A helical protein surface poses an awkward chemical problem: greasy side chains sit close to charged and polar ones, so a binder must bury oil without stranding charge. That is the situation on the RNA polymerase sigma-70 region 2 domain-containing protein from Paenibacillus. Sigma factors guide bacterial RNA polymerase to promoters.

The binder is a nanobody, numbered here sequentially along its chain. Every structure and every change in binding below is computed by a model that scores predicted interfaces; nothing has been measured.

Target sequence: MDTDELIELVRLHGKSIYGFCYKLTGNKEDTDDLYQETFLKAVKLRPKMDASRNPKAFLISIAIRLHDRRAFGRSAVSGCV

Starting binder sequence: QVQLQESGGGLVQPGGSLRLSCAASGRTSDLYSEGWFRQAPGKGREFVASINWLLGLTDYTDSVKGRFTISRDNAKNTMYLQMNNLKPEDTATYYCARRDNFILRRSPSEYDHWGQGTQVTVSS

Here is the predicted structure of the unmutated complex.
Amino acid sequence: MDTDELIELVRLHGKSIYGFCYKLTGNKEDTDDLYQETFLKAVKLRPKMDASRNPKAFLISIAIRLHDRRAFGRSAVSGCV
Amino acid sequence: QVQLQESGGGLVQPGGSLRLSCAASGRTSDLYSEGWFRQAPGKGREFVASINWLLGLTDYTDSVKGRFTISRDNAKNTMYLQMNNLKPEDTATYYCARRDNFILRRSPSEYDHWGQGTQVTVSS
């Protein structure tokens, strides 16, 4: 995916996805991180997102999965350390 | 390889304004972030502001919020820092930096490319 495709996704869905990320995390720092990771992941998963034909819902699902992974990852890191 | 060059520093009175520029040249990833740092004599480099131009996110240290604005002109491959209502504590060498990751970070150790610095002096 090139930068033009990412810019278009952000133009169409960025505001909604940012608001959703904020609802998940409750603070700016965690929201900014989740928001950025969500769109970075979307670049990597572009073919699956296009096949879904519902990019907003796909982005939301990425955000949920990443948010859950961070909670799980913190527990795993704590257990290992 | 990315090369960064700051410009726009100078001497101003308290309450004054300056606009710093950071021109980038050379090969770069499309997925990057940029920031401004400053260093007063005898101190470490302090985070000022950062930008992810693709997502339109900005981040500012608390002491500059409402006074400084980071921005970018992608056609000119140039980042800016508009500094308004300058105070003596803003006196420092200002550096621009680029991170080969578009996730915003505040630590200087996270940044991969640095400019040579431009002096900002705020004094009566």
């Amino acid at each position: 995916m090139d930068t033009d495709e990412l810019i278009e996704l952000v133009r169409l869905h960025g505001k909604s996805i940012y608001g959703f990320c904020y609802k998940l995390t409750g603070n700016k720092e965690d929201t900014d991180d989740l928001y950025q990771e969500t769109f970075l992941k979307a670049v990597k998963l572009r073919p699956k997102m296009d096949a879904s034909r519902n990019p907003k819902a796909f982005l939301i699902s990425i955000a949920i999965r990443l948010h859950d992974r961070r909670a799980f990852g913190r527990s795993a890191v704590s257990g290992c350390v | 390889q990315v090369q960064l060059q700051e410009s726009g520093g100078g001497l101003v009175q308290p309450g004054g304004s300056l606009r710093l520029s950071c021109a980038a040249s050379g090969r770069t990833s499309d997925l990057y972030s940029e920031g401004w740092f400053r260093q007063a004599p005898g101190k470490g480099r302090e985070f000022v502001a950062s930008i992810n131009w693709l997502l339109g996110l900005t981040d500012y240290t608390d002491s500059v919020k409402g006074r400084f604005t980071i921005s970018r002109d992608n056609a000119k491959n140039t980042m800016y820092l508009q500094m308004n209502n300058l105070k003596p504590e803003d006196t420092a060498t200002y550096y621009c930096a680029r991170r080969d990751n578009f996730i915003l970070r505040r630590s200087p150790s996270e940044y991969d490319h640095w400019g040579q610095g431009t002096q900002v002096t705020v004094s009566s």

The target's greasy patch includes L6, I7, V10, F39 and L40. Around it lie Q36 and the acids D32, D33 and E37. In the starting model, the binder's CDR2 supplies W53, L54, L55 and L57 to this surface, while T58 makes a backbone hydrogen bond to K28. CDR3 adds F102, I103 and L104, plus R105, which forms a salt bridge with D33. D30, in CDR1, rests against T3. Each step below tests one change on the incumbent, the best design so far.

## Step 1: L31I

Where does the L31I variant land relative to the incumbent?

Prediction: below it. Binder residue L31, in CDR1, only grazes target L6 and L40, and the isoleucine keeps no steady contact at all. Elsewhere, L54 loses T3 and T58 loses its backbone hydrogen bond to K28. Isoleucine is as greasy as leucine, so the likelier issue is its different shape. The incumbent keeps L31.

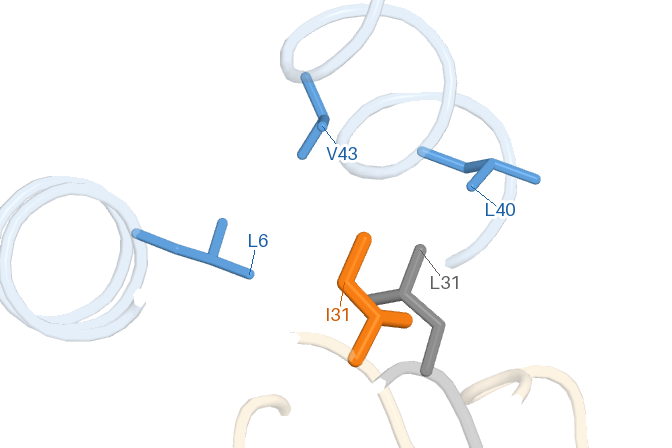
L31I, with the old side chain in gray, the new one in orange and target residues L6, L40 and V43 in blue. Only one of the repeated predictions is pictured each time, with dashes for its possible hydrogen bonds; only those that persist from model to model count as bonds in the text.

## Step 2: L104I

Does L104I impair binding of this nanobody to the target?

Prediction: no, it improves binding. Residue 104 in CDR3 holds Q36 through a backbone hydrogen bond and side-chain contact, and both survive the change. Nearby, I103 gains contact with L40, while N52 loses its hydrogen bond to Q36 and F102 moves off Q36. The extra greasy contact at L40 may help, but the contacts do not settle the cause. I104 is carried forward.

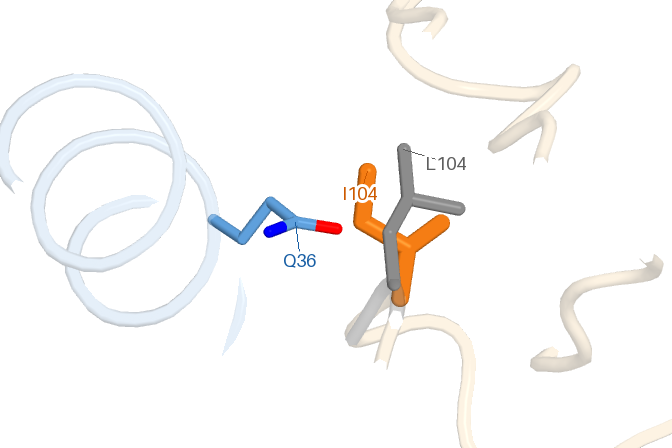
L104I in CDR3, beside target residue Q36.

## Step 3: L31I, now with I104

Does the L31I variant bind the target less well than the new incumbent?

Prediction: yes, less well. This is the change from step 1 on a different background. L31 now has only a light touch on L6; the isoleucine turns to target M1 instead. That looks like a fair trade of one greasy neighbor for another, yet the prediction still falls, and the contacts do not say why. L31 stays.

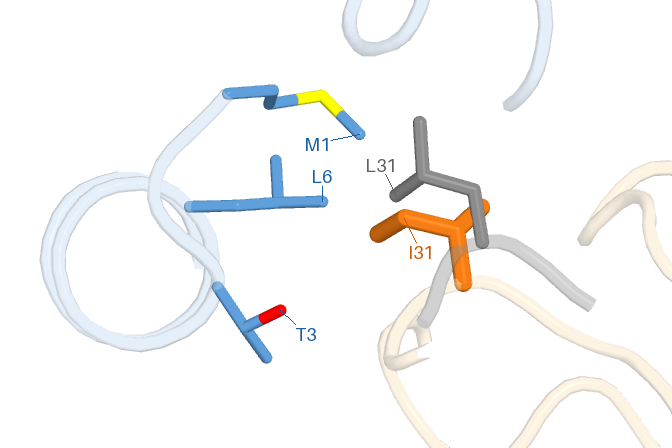
L31I on the I104 background, with target residues M1, T3 and L6.

## Step 4: W53V

Tell me plainly whether W53V helps or harms the nanobody's binding.

Prediction: it harms binding, and by a large margin. W53 in CDR2 lies against target I7, offering a broad aromatic surface to a greasy side chain. Valine is also greasy but much smaller, and it finds no steady contact. The inference is that size matters here as well as oiliness. W53 stays.

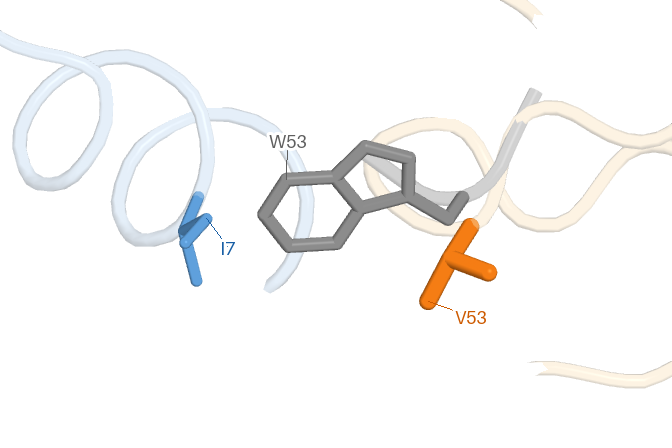
W53V in CDR2, with target residue I7.

## Step 5: L54S

Where does the L54S variant land relative to the incumbent?

Prediction: below it. L54, also in CDR2, nestles against T3, L6 and I7. Serine is left with only slight contact with those three and V10. F102 picks up L6, but that does not rescue the score. A small polar side chain is probably a poor match for a mostly greasy pocket. L54 stays.

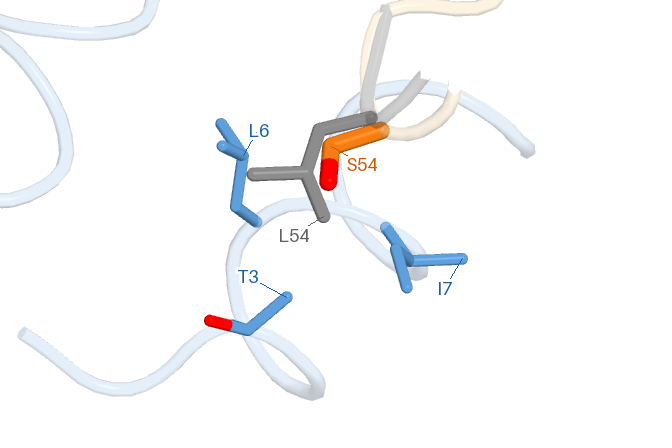
L54S in CDR2, with target residues T3, L6 and I7.

## Step 6: L31P

Does L31P impair binding of this nanobody to the target?

Prediction: yes, binding is impaired. Proline gives up the light touch on L6 and settles against M1, as isoleucine did in step 3. F102 also regains contact with Q36. Neither gain is enough, and the contacts leave the drop unexplained. Proline's rigid ring could disturb the CDR1 loop, though that is only a possibility. L31 stays.

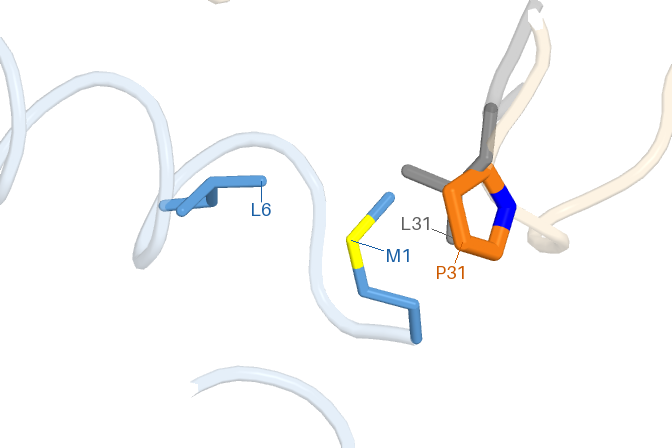
L31P in CDR1, with target residues M1 and L6.

## Step 7: L57I

Does the L57I variant bind the target less well than the incumbent?

Prediction: no, just as well. L57 in CDR2 meets D32 and Q36. Isoleucine meets both and adds Y18 and Y35, while D30 gains a hydrogen bond to T3 and N52 gains one to Q36. The longer contact list brings no clear predicted benefit. The two side chains are equally greasy and similar in size, which fits a tie. The incumbent keeps L57.

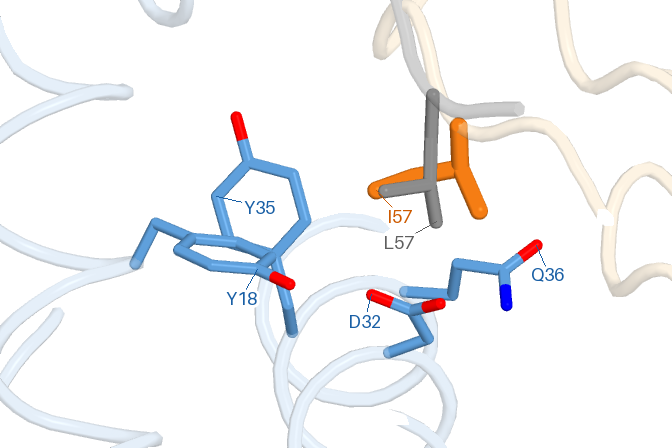
L57I in CDR2, with target residues Y18, D32, Y35 and Q36.

## Step 8: L55W

Tell me plainly whether L55W helps or harms the nanobody's binding.

Prediction: it harms binding severely. L55, in CDR2, touches V10, Y35, Q36 and F39, a mostly greasy and aromatic setting. With tryptophan there, the model no longer settles on a reliable placement, so there are no new contacts to interpret. Tryptophan is far bulkier than leucine, and the site may not have room for it. L55 stays.

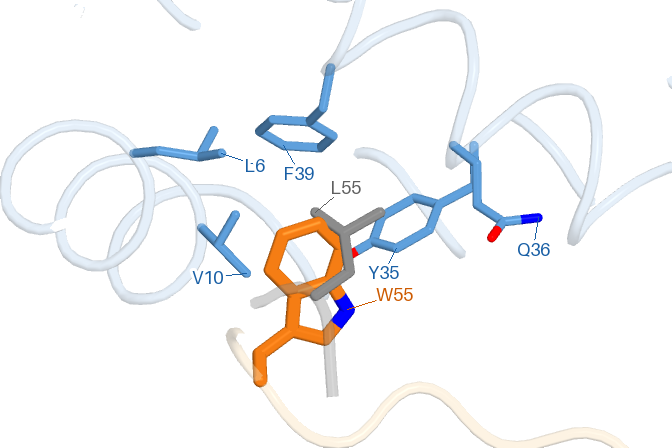
L55W laid onto the earlier design's pose, with target residues L6, V10, Y35, Q36 and F39.

## Step 9: L55G

Where does the L55G variant land relative to the incumbent?

Prediction: far below it. This change goes the other way in size, removing the side chain that meets V10, Y35, Q36 and F39. Again the model finds no dependable placement. Glycine offers no greasy surface to bury, which is the simplest inference for the loss. L55 stays.

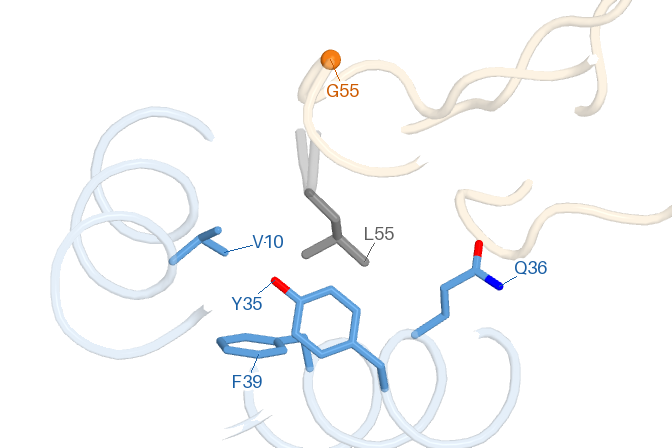
L55G laid onto the earlier design's pose, with target residues V10, Y35, Q36 and F39.

## Step 10: I103L

Does I103L impair binding of this nanobody to the target?

Prediction: yes, binding is impaired. I103 in CDR3 touches Q36, E37 and L40. Leucine keeps the first two but loses L40, the greasy member of the group. Since both side chains are equally oily, the difference probably comes from shape. I103 stays.

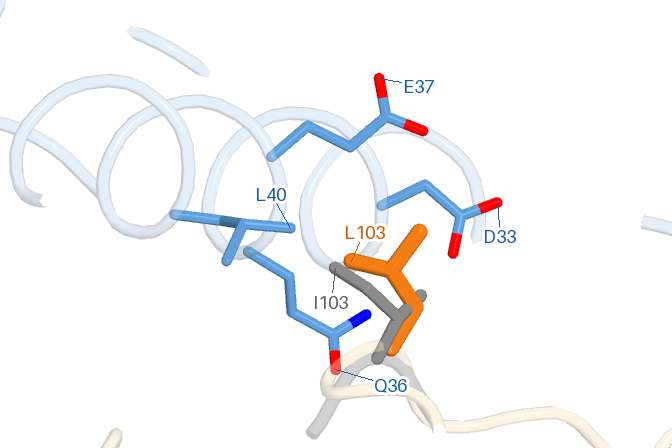
I103L in CDR3, with target residues D33, Q36, E37 and L40.

## Step 11: D30E

Does the D30E variant bind the target less well than the incumbent?

Prediction: no, about equally well. D30 sits in CDR1 and has only slight contact with T3. Glutamate carries the same negative charge on a slightly longer side chain, and its contact is just as slight. Little changes chemically, and little changes in the prediction. The incumbent keeps D30.

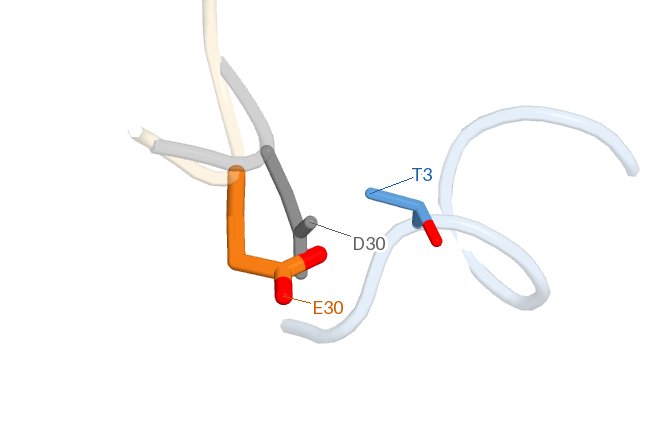
D30E in CDR1, with target residue T3.

## Step 12: L55F

Tell me plainly whether L55F helps or harms the nanobody's binding.

Prediction: it harms binding, again by a large margin. Phenylalanine touches the same four target residues as L55: V10, Y35, Q36 and F39. F102 even gains L6. The contact list therefore does not explain the fall. One inference, consistent with tryptophan's result, is that an aromatic ring is too bulky to sit comfortably here. L55 stays.

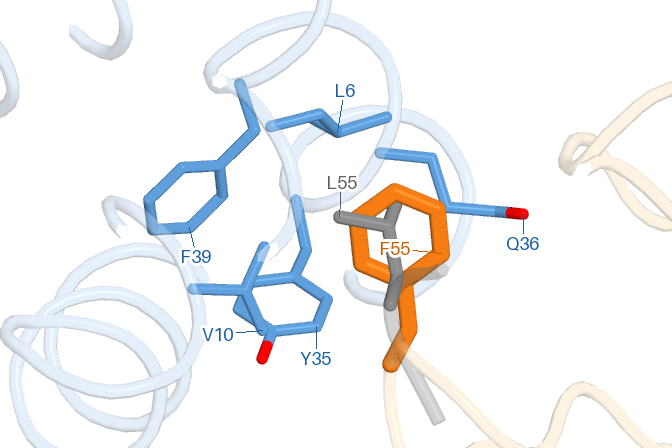
L55F in CDR2, with target residues L6, V10, Y35, Q36 and F39.

## Step 13: R105K

Where does the R105K variant land relative to the incumbent?

Prediction: below it. R105 in CDR3 forms salt bridges with target D33 and E37. Lysine has the same positive charge but makes no steady contact. W53 also loses I7, and I103 loses L40. Charge alone seems insufficient; arginine's larger charged group may be better suited to engaging these acids. R105 stays.

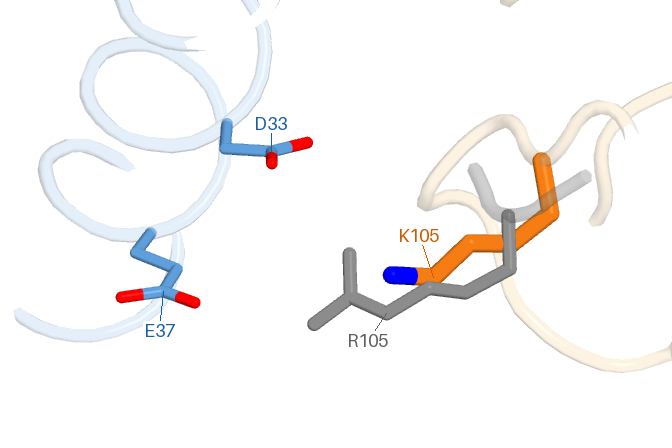
R105K in CDR3, with target residues D33 and E37.

## Step 14: L54I

Does L54I impair binding of this nanobody to the target?

Prediction: no, it improves binding. L54 touches T3, L6 and I7, whereas isoleucine keeps only L6. Around it, D30 gains a hydrogen bond to T3, W53 reaches T3 and F102 reaches L6. The residue's own contacts shrink, so the gain may come from its neighbors. Unlike serine, isoleucine keeps the position greasy. I54 joins I104 in the incumbent.

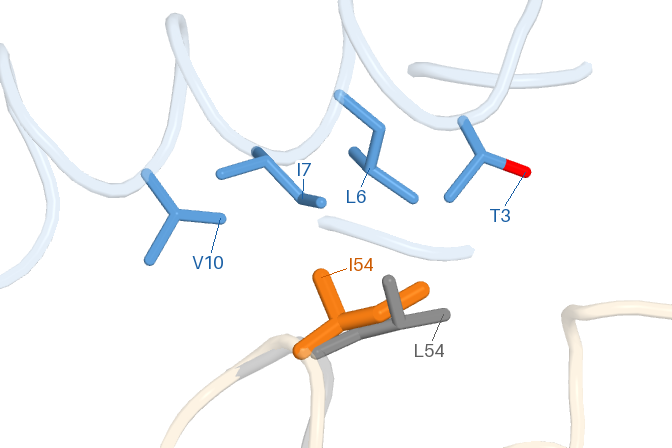
L54I in CDR2, with target residues T3, L6, I7 and V10.

## Step 15: N52S

Does the N52S variant bind the target less well than the incumbent?

Prediction: no, it binds better. N52 in CDR2 has only slight contact with Q36, and serine has no steady contact. Other residues shift: L31 meets T3, F102 meets F39, and L55 gains a backbone hydrogen bond to Y35. In exchange, D30 loses its hydrogen bond to T3, L55 leaves V10 and I103 leaves E37. Losing a weakly engaged polar side chain may cost little, but what drives the gain remains open. S52 is carried forward with I54 and I104.

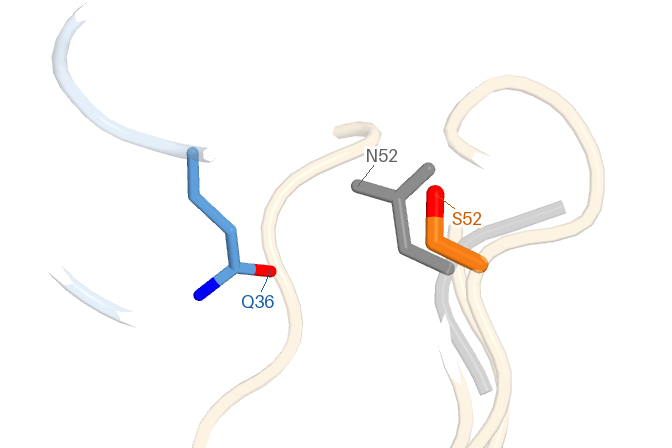
N52S in CDR2, with target residue Q36.

## Step 16: L55G, now with S52 and I54

Tell me plainly whether L55G helps or harms the nanobody's binding.

Prediction: it harms binding severely, as it did in step 9. L55 now touches Y35, Q36 and F39 and makes a backbone hydrogen bond to Y35. With glycine, the model once more loses any reliable placement. The leucine side chain appears to matter on both backgrounds. L55 stays.

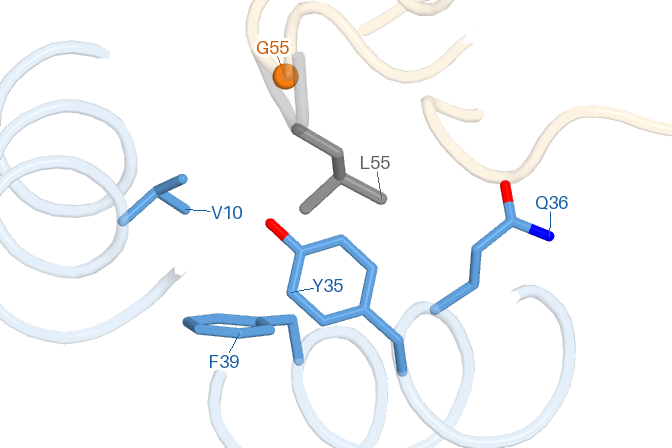
L55G laid onto the earlier design's pose, with target residues V10, Y35, Q36 and F39.

## The final design

The best design overall is the incumbent from step 15, carrying L104I + L54I + N52S. It is predicted to bind far better than the starting nanobody, and its modelled interface is confident.

Final binder sequence: QVQLQESGGGLVQPGGSLRLSCAASGRTSDLYSEGWFRQAPGKGREFVASISWILGLTDYTDSVKGRFTISRDNAKNTMYLQMNNLKPEDTATYYCARRDNFIIRRSPSEYDHWGQGTQVTVSS

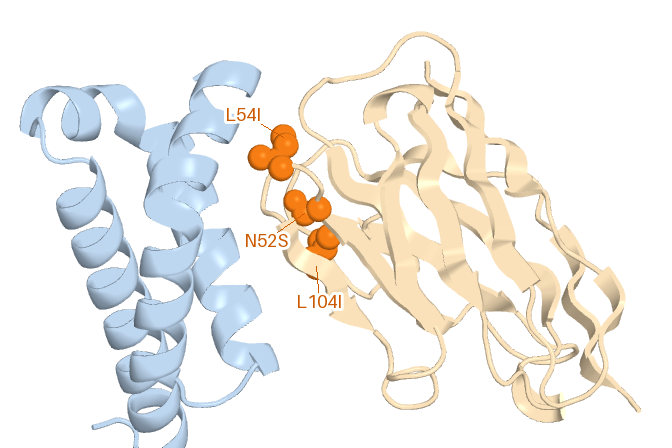
The whole final complex, with the target in pale blue, the nanobody in pale orange and the side chains that differ from the start as orange spheres.

## What this target wants from a binder

The predictions favor a greasy CDR2 ridge fitted closely to the target's helices. Position 55 is the most demanding: leucine is favored, while glycine, phenylalanine and tryptophan all fall far behind. Avoid both emptying this position and filling it with an aromatic ring. Position 53 favors tryptophan over the smaller valine, next to I7. Position 54 wants a greasy side chain, with isoleucine ahead of leucine and serine behind. Position 57 accepts leucine or isoleucine equally.

In CDR3, isoleucine is favored over leucine at both 103 and 104. F102 was never varied, but in the final model it lies against L6, F39, L40 and V43, so it looks worth keeping. Position 105 favors arginine, which faces the acids D33 and E37 and ends in a salt bridge with E37; lysine's matching charge is not enough.

At the edges, position 31 favors leucine over isoleucine or proline, for reasons the contacts leave unclear. Position 30 tolerates either acid. Serine is favored over asparagine at 52, though its benefit seems to arise indirectly. A longer contact list is no guarantee of a better prediction: the fit of each side chain seems to matter too.